# Side-chain replacements in a minibinder against TsaE

The target is the tRNA threonylcarbamoyladenosine biosynthesis protein TsaE from the Parcubacteria group.

Target sequence: MKKSTLVSNSPRATRALGSKVAKSILKLPVGKHAVVVSLEGDLGSGKTTFSQGFARGLGVKERVSSPTFVIMKPYKLKTKNYKLFYHIDCYRLKSPKELLELHWKDIVKNPRAIALVEWGNRVQHLLPRDAFHIRFKHAI

Starting binder: QEPLKINIFYFPDGNTDDVDEDSDENEVFKPTLGDDYTDEELDEIEEKIYEFLLSVQKEFEELEELEELESEESSQ

The predicted pose of the binder on its target:
């Protein structure tokens, strides 16, 4: 296990860090599978603010909100290495089968896709081994 | 406002369960960003995040290659 910690003292800083994580991912060489990022943490832990910054860092111009009821929302990217962004929210999933029915396996197989999975701990066994897990916690 | 920790974890063996999230073990780099951050601070953070993600991606590719060789040997 390897770890990198980013510390944020404000929502503005959280959004900026989300943007920089996304921009760093865009520079990664294209691998064999999609880049999967799992966001994990309690309600109100900063996941939404981070996600907004992340989407902006990918160059998504539309307003981005968590797709809690539709589970998954795709966006096209106009970058060199990555062409599709999937914003996924597992908060209301009844079972992991619902994600499979949205063709999750095909998404993971696409090496030019980036998937941001909110509440990814709810579908842990569906995430690839090389997924990045981002866990949000308030420091005391 | 309490500071927010945003921990980026990588689990090369796929086991995410037995993690001490407060441990400094395996910590690679730990920047802190406030309201008055500069462009230079952001650029440095982006570079360090990229180096971390790239090193982890390469480590996984090497591990996957070794496991593939071991699997072929076992299936013979």
């Amino acid at each position: 296990m390897k770890k990198s910690t980013l510390v944020s003292n404000s929502p503005r800083a959280t959004r900026a860090l989300g943007s920089k994580v996304a921009k760093s991912i865009l520079k990664l060489p294209v691998g064999k599978h999609a880049v999967v990022v799992s966001l994990e943490g309690d309600l109100g832990s900063g996941k939404t603010t981070f996600s907004q910054g992340f989407a902006r860092g990918l160059g998504v111009k539309e307003r981005v909100s968590s797709p809690t009821f539709v589970i998954m929302k795709p966006y096209k990217l106009k970058t060199k290495n990555y062409k599709l962004f999937y914003h996924i929210d597992c908060y209301r999933l009844k079972s992991p089968k619902e994600l499979l029915e949205l063709h999750w396996k095909d998404i993971v197989k696409n090496p030019r896709a980036i998937a941001l999975v909110e509440w990814g701990n709810r579908v842990q066994h569906l995430l690839p081994r090389d997924a990045f897990h981002i866990r949000f916690k308030h420091a005391i | 406002q309490e500071p927010l920790k945003i921990n980026i974890f990588y689990f090369p063996d796929g086991n995410t369960d037995d993690v001490d999230e407060d441990s400094d073990e395996n910590e690679v780099f730990k920047p802190t960003l406030g309201d008055d951050y500069t462009d230079e601070e952001l650029d440095e953070i982006e570079e360090k995040i990229y180096e971390f993600l790239l090193s982890v991606q390469k480590e996984f590719e090497e591990l996957e290659e070794l496991e593939e060789l071991e699997s072929e040997e076992s299936s013979q």

All structures and binding effects here are predictions, not measurements, and may be mistaken.

## Y10W and Q57R

Problem: What happens when the binder takes Y10W in its first strand and Q57R in its helix?

Solution: Predicted binding is improved, and this variant becomes the parent sequence. Trp10 keeps tyrosine's contacts, adds packing against target Lys2 and hydrogen-bonds to the backbone of target Arg129. Arg57, like glutamine, bonds to the backbone of target Pro29. The larger ring plausibly helps, though neither replacement is tested alone.

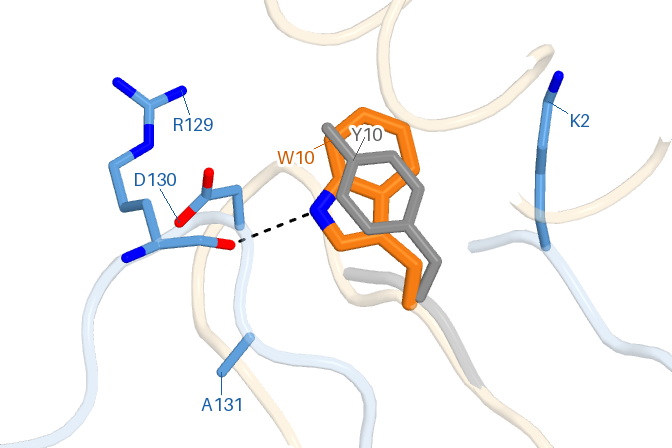
Y10W beside target Lys2, Arg129 and Asp130, with the old side chain gray, the new one orange and target residues blue. Dashes in these pictures mark polar contacts in a single prediction; only those that persist from model to model count as bonds in the text.

## I6V and V56F

Problem: How does the binder fare with a smaller strand residue, I6V, and a larger helix residue, V56F?

Solution: It is a poorer predicted binder, so the parent sequence stands. Val6 still reaches target Leu6, Phe50 and Phe136, while Phe56 keeps target Phe132 but loses Lys2. Looser filling at 6 or crowding at 56 could be responsible.

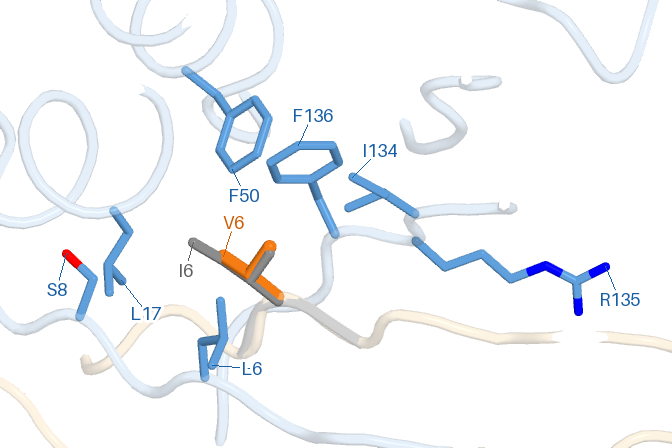
I6V among target Leu6, Phe50 and Phe136.

## Y50V, L53F and E59M

Problem: What do Y50V, L53F and E59M do along the helix?

Solution: They reduce predicted binding and are dropped. Val50 no longer reaches target Leu28, and Met59 trades a salt bridge with target Lys2 for packing. Phe53 adds target Val21 to leucine's contacts, but the losses may outweigh that gain.

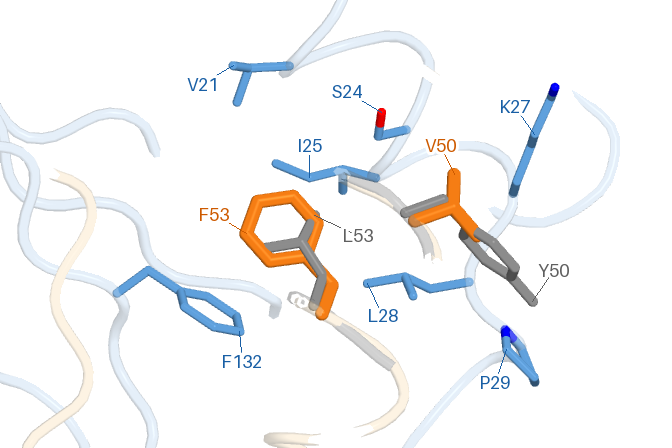
L53F and Y50V near target Val21, Ser24, Leu28 and Phe132.

## I8H and R57L

Problem: Suppose the first strand takes I8H and the helix takes R57L. What follows?

Solution: Predicted binding is reduced, and neither is kept. His8 retains the backbone bond to target Ser4 but sets a polar ring against hydrophobic target Leu6 and Ile134. Leu57 packs against target Leu28 and Phe132, giving up the bond to Pro29. Either change might carry the cost.

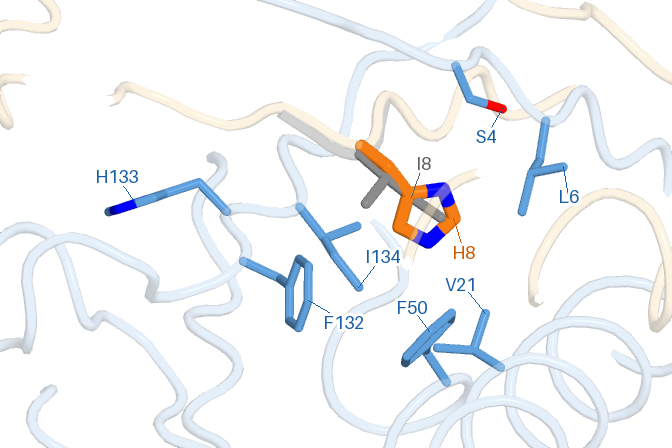
I8H beside target Ser4, Leu6, Phe132 and Ile134.

## E2S, T32V and Y50F

Problem: What comes of E2S near the N-terminus, T32V in the second strand and Y50F in the helix?

Solution: Predicted binding is essentially unchanged, and the parent sequence stays. Ser2 only grazes the target, and Val32 meets target Val7 as threonine does. Binder Phe50 keeps target Ser24, Lys27 and Leu28, suggesting that the tyrosine hydroxyl is dispensable.

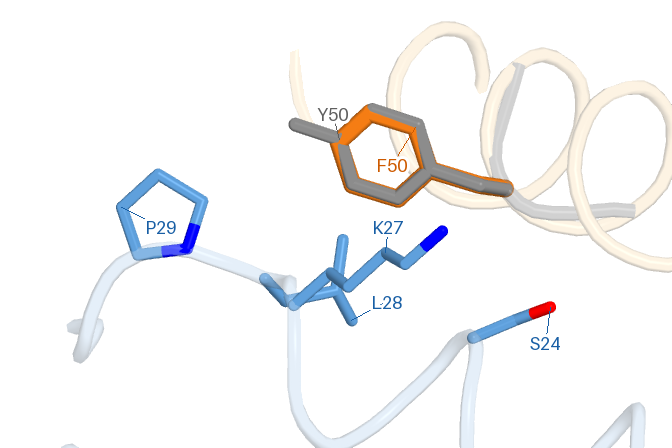
Y50F against target Ser24, Lys27 and Leu28.

## E46K, L53R and E64K

Problem: How does the helix respond to the positive charges of E46K, L53R and E64K?

Solution: This variant is a far poorer predicted binder and is discarded. It cannot be placed reliably on the target, so only the old contacts offer clues. Glu46 pairs with target Lys20 and Lys27, which would probably repel a lysine. Leu53 lies against target Ile25, Leu28 and Phe132, an oily setting for arginine. Glu64 makes little contact.

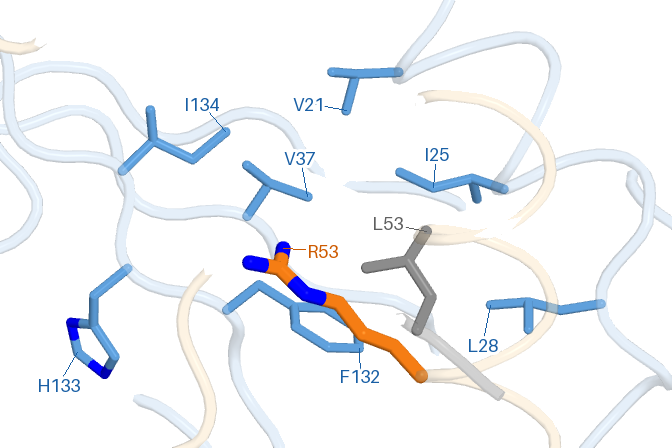
L53R, laid onto the parent sequence's pose, among target Val21, Ile25, Leu28 and Phe132.

## I6Y, D22W and P31M

Problem: What does added bulk do, with I6Y and P31M in the strands and D22W in a loop?

Solution: Predicted binding is about the same, and none is retained. Tyr6 exchanges target Phe50 for Leu17 and Ile134. Trp22 replaces a salt bridge to target Lys137 with packing, while Met31 gains a backbone bond to target Thr5 but loses Leu6. These trades may cancel.

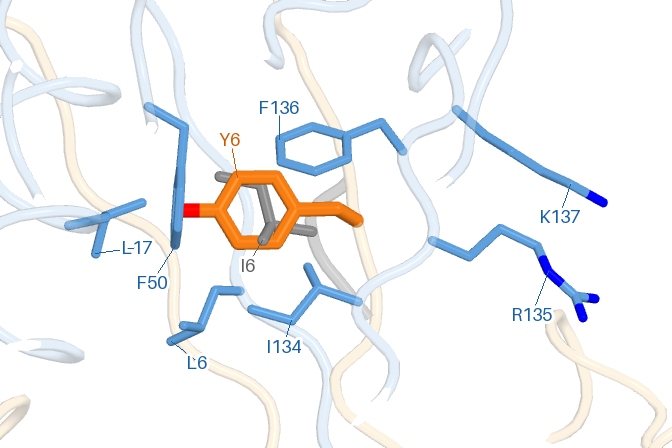
I6Y among target Leu6, Leu17, Phe50, Ile134 and Phe136.

## L4M, I6L and I8H

Problem: What if I8H comes with L4M and I6L, all in the first strand?

Solution: Predicted binding is roughly unchanged, leaving the parent sequence in place. All three keep their backbone bonds. Met4 extends to target Ser45, Lys137 and His138, and binder Leu6 picks up target Ile134 as His8 loses it. Histidine is thus tolerated here, perhaps because its neighbours compensate.

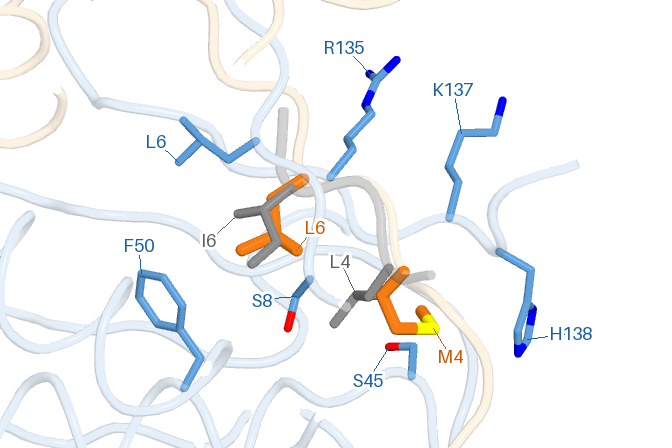
I6L and L4M near target Ser45, Phe50, Lys137 and His138.

## L4V and F52W

Problem: Where do L4V in the first strand and F52W in the helix lead?

Solution: The variant is a comparable predicted binder and is not adopted. Val4 preserves leucine's contacts with target Ser8 and Phe136. Trp52 covers target Lys2, Lys3 and Ser4 as phenylalanine does, and also reaches Phe132 without evident benefit.

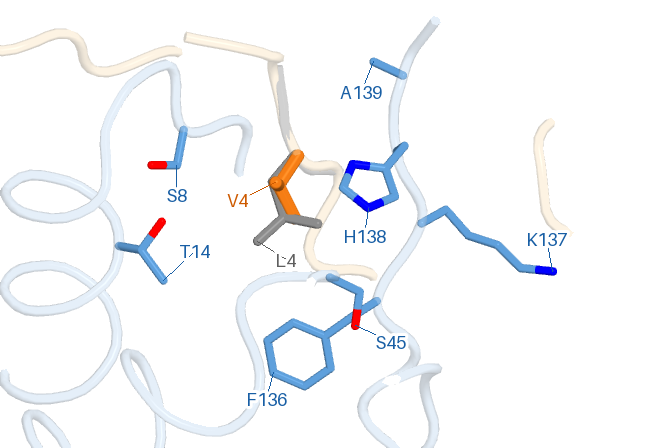
L4V beside target Ser8 and Phe136.

## F29S and P31R

Problem: What is the effect of making the second strand more polar with F29S and P31R?

Solution: Predicted binding is little changed, so the parent sequence remains. Where Phe29 makes only glancing contact, Ser29 hydrogen-bonds to target Ser4 and Thr5. Arg31 gains a backbone bond to target Thr5 but loses packing against Leu6. The new bonds may merely replace bonds to water.

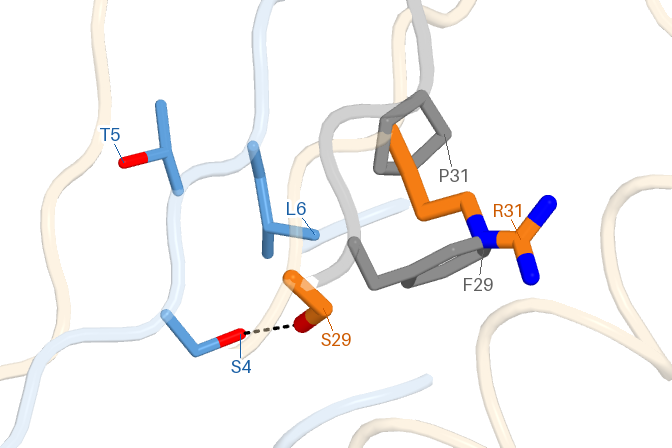
P31R and F29S along target Ser4, Thr5 and Leu6.

## G34Y and Y50F

Problem: What happens when Y50F is paired with the loop replacement G34Y?

Solution: The result is a better predicted binder and the new parent sequence. Tyr34 packs against target Asn9 and bonds to it through the backbone, where glycine hardly makes contact. Binder Phe50 keeps tyrosine's partners. Since Y50F also appears in a neutral variant, Tyr34 is the likelier contributor, although it is not isolated.

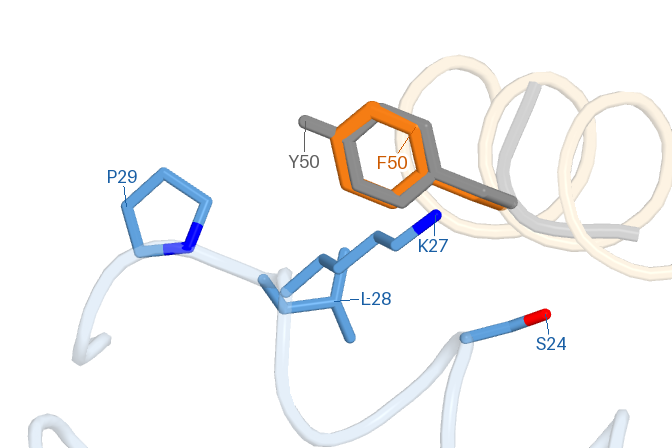
Y50F beside target Ser24, Lys27 and Leu28.

## K30V and F52E

Problem: How do K30V in the second strand and F52E in the helix play out?

Solution: Predicted binding is greatly reduced, and both are dropped. Position 30 shifts from target Val7 to Thr5. Glu52 scarcely reaches the stretch from target Lys2 to Ser4 that phenylalanine covers. Despite its lysines, that surface seems to favor a broad ring over a negative charge at this position.

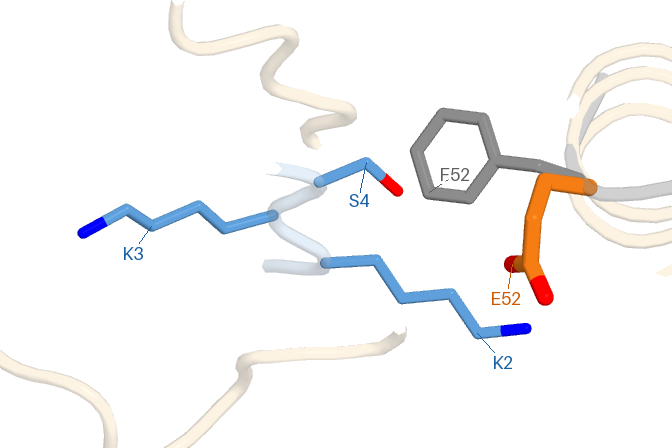
F52E facing target Lys2, Lys3 and Ser4.

## V19L and L42Q

Problem: What should we expect from V19L in a loop and L42Q in the helix?

Solution: A far poorer predicted binder results, and it is set aside. Leu19 makes fuller contact with target Met1 and Arg135, but Gln42 loses target Ala16, keeping only Lys20. Binder Leu4 and Ile6 also lose some contacts. A polar amide may unsettle this end of the helix, though the contacts do not fully explain so large a drop.

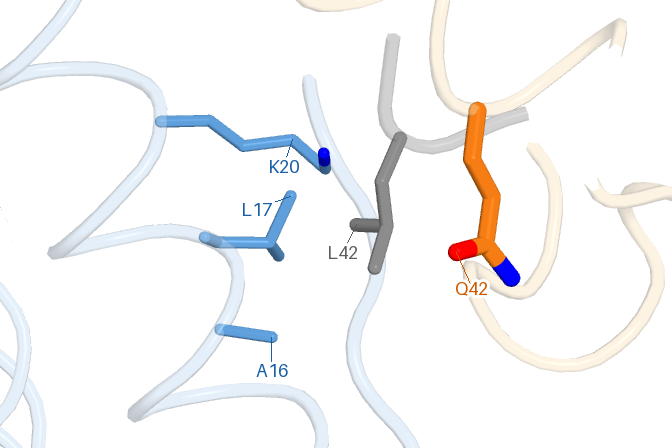
L42Q near target Ala16, Leu17 and Lys20.

## I6W, V19S and F50S

Problem: What do I6W in the first strand, V19S in a loop and F50S in the helix do together?

Solution: They reduce predicted binding, and the parent sequence is kept. Neither Trp6 nor Ser19 holds a consistent contact, so the backbone bond to target Leu6 disappears. Ser50 keeps target Ser24 but loses Lys27 and Leu28. Tryptophan may be too large for its site, and Ser50 too small.

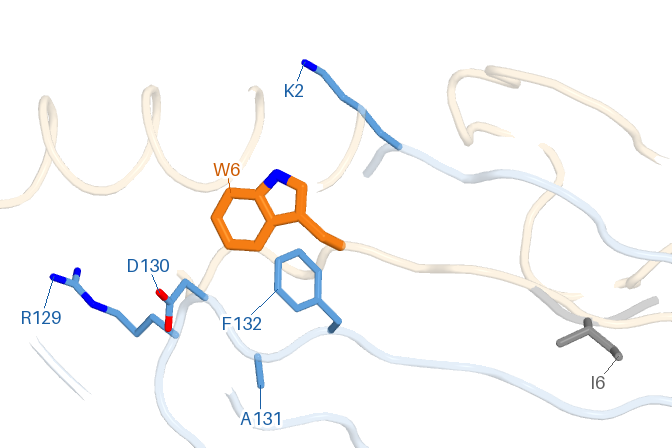
I6W, with the old binder laid onto the new pose, near target Lys2, Arg129, Asp130 and Phe132.

## F9L, E21P and P31V

Problem: What follows from F9L and P31V in the strands, with E21P in the loop between them?

Solution: Predicted binding is improved, and all three enter the parent sequence. Leu9 packs against target His133 instead of Met1. Pro21 gives up a salt bridge with target Arg135 and meets Lys137. Val31, which has the backbone NH that proline lacks, bonds to target Thr5 and Val7 and packs against Leu6. Met31 and Arg31 make those bonds without that packing, so having both may matter, but the credit cannot be separated.

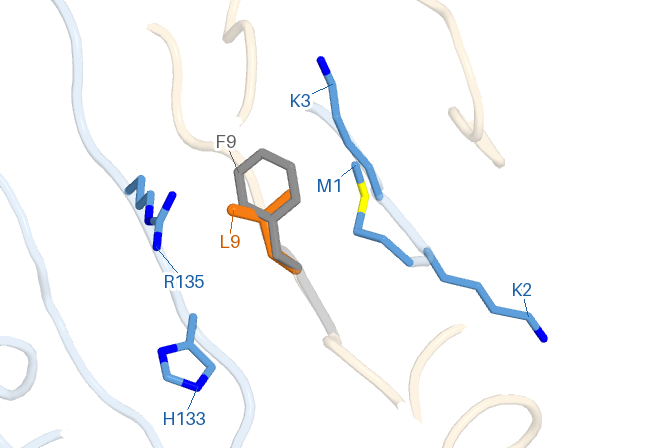
F9L among target Met1, Lys3, His133 and Arg135.

## F11L and F60Y

Problem: How does the binder respond to F11L in a loop and F60Y in the helix?

Solution: It is a poorer predicted binder, and neither replacement is carried forward. Leu11 keeps target Met1 and His133 but loses Arg135, while Tyr60 retains target Arg129 and Asp130. Losing an aromatic face beside arginine is one possible cause.

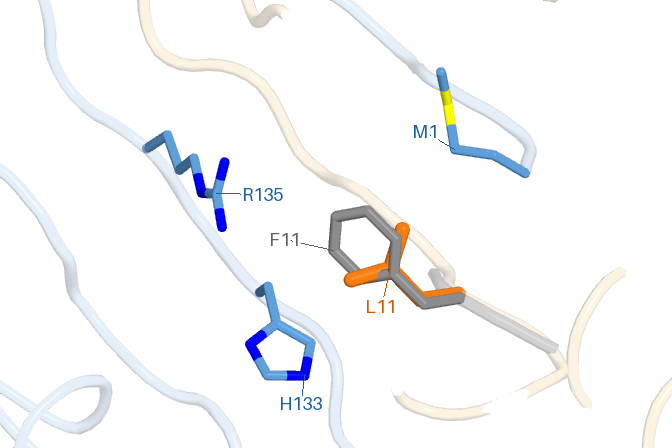
F11L beside target Met1, His133 and Arg135.

## What the target wants

The best design carries F9L, Y10W, E21P, P31V, G34Y, Y50F and Q57R, and is a far better predicted binder than the start.

Final sequence: QEPLKINILWFPDGNTDDVDPDSDENEVFKVTLYDDYTDEELDEIEEKIFEFLLSVRKEFEELEELEELESEESSQ

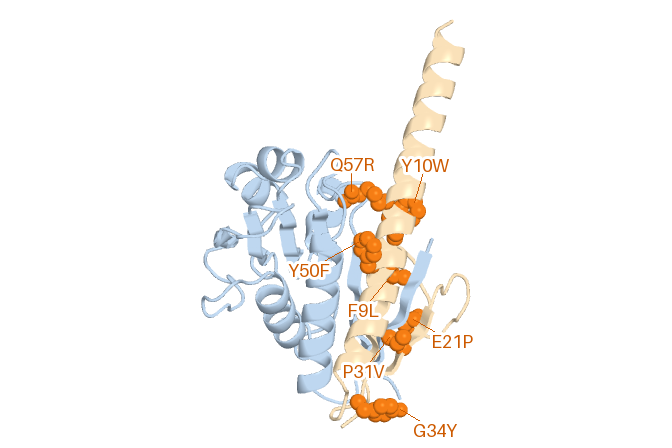
The final complex, with the target pale blue, the binder pale orange and side chains that differ from the start as orange spheres.

The predictions favor a first strand, binder positions 4 to 10, that pairs its backbone with two target strands. It suits hydrophobic side chains at 4, 6, 8 and 9 and tryptophan at 10, followed by phenylalanine at 11. Valine at 31 in the second strand and tyrosine at 34 accompany gains.

Along the binder's helix, they favor leucine at 42 and 53, aromatic rings at 50 and 52, glutamates at 46 and 59 facing target lysines, and a hydrogen-bond donor at 57.

Because the replacements come in groups, the warnings are inferences: avoid tryptophan at 6, small residues at 50, positive charge at 46 and, above all, polar or charged side chains at 42, 52 and 53.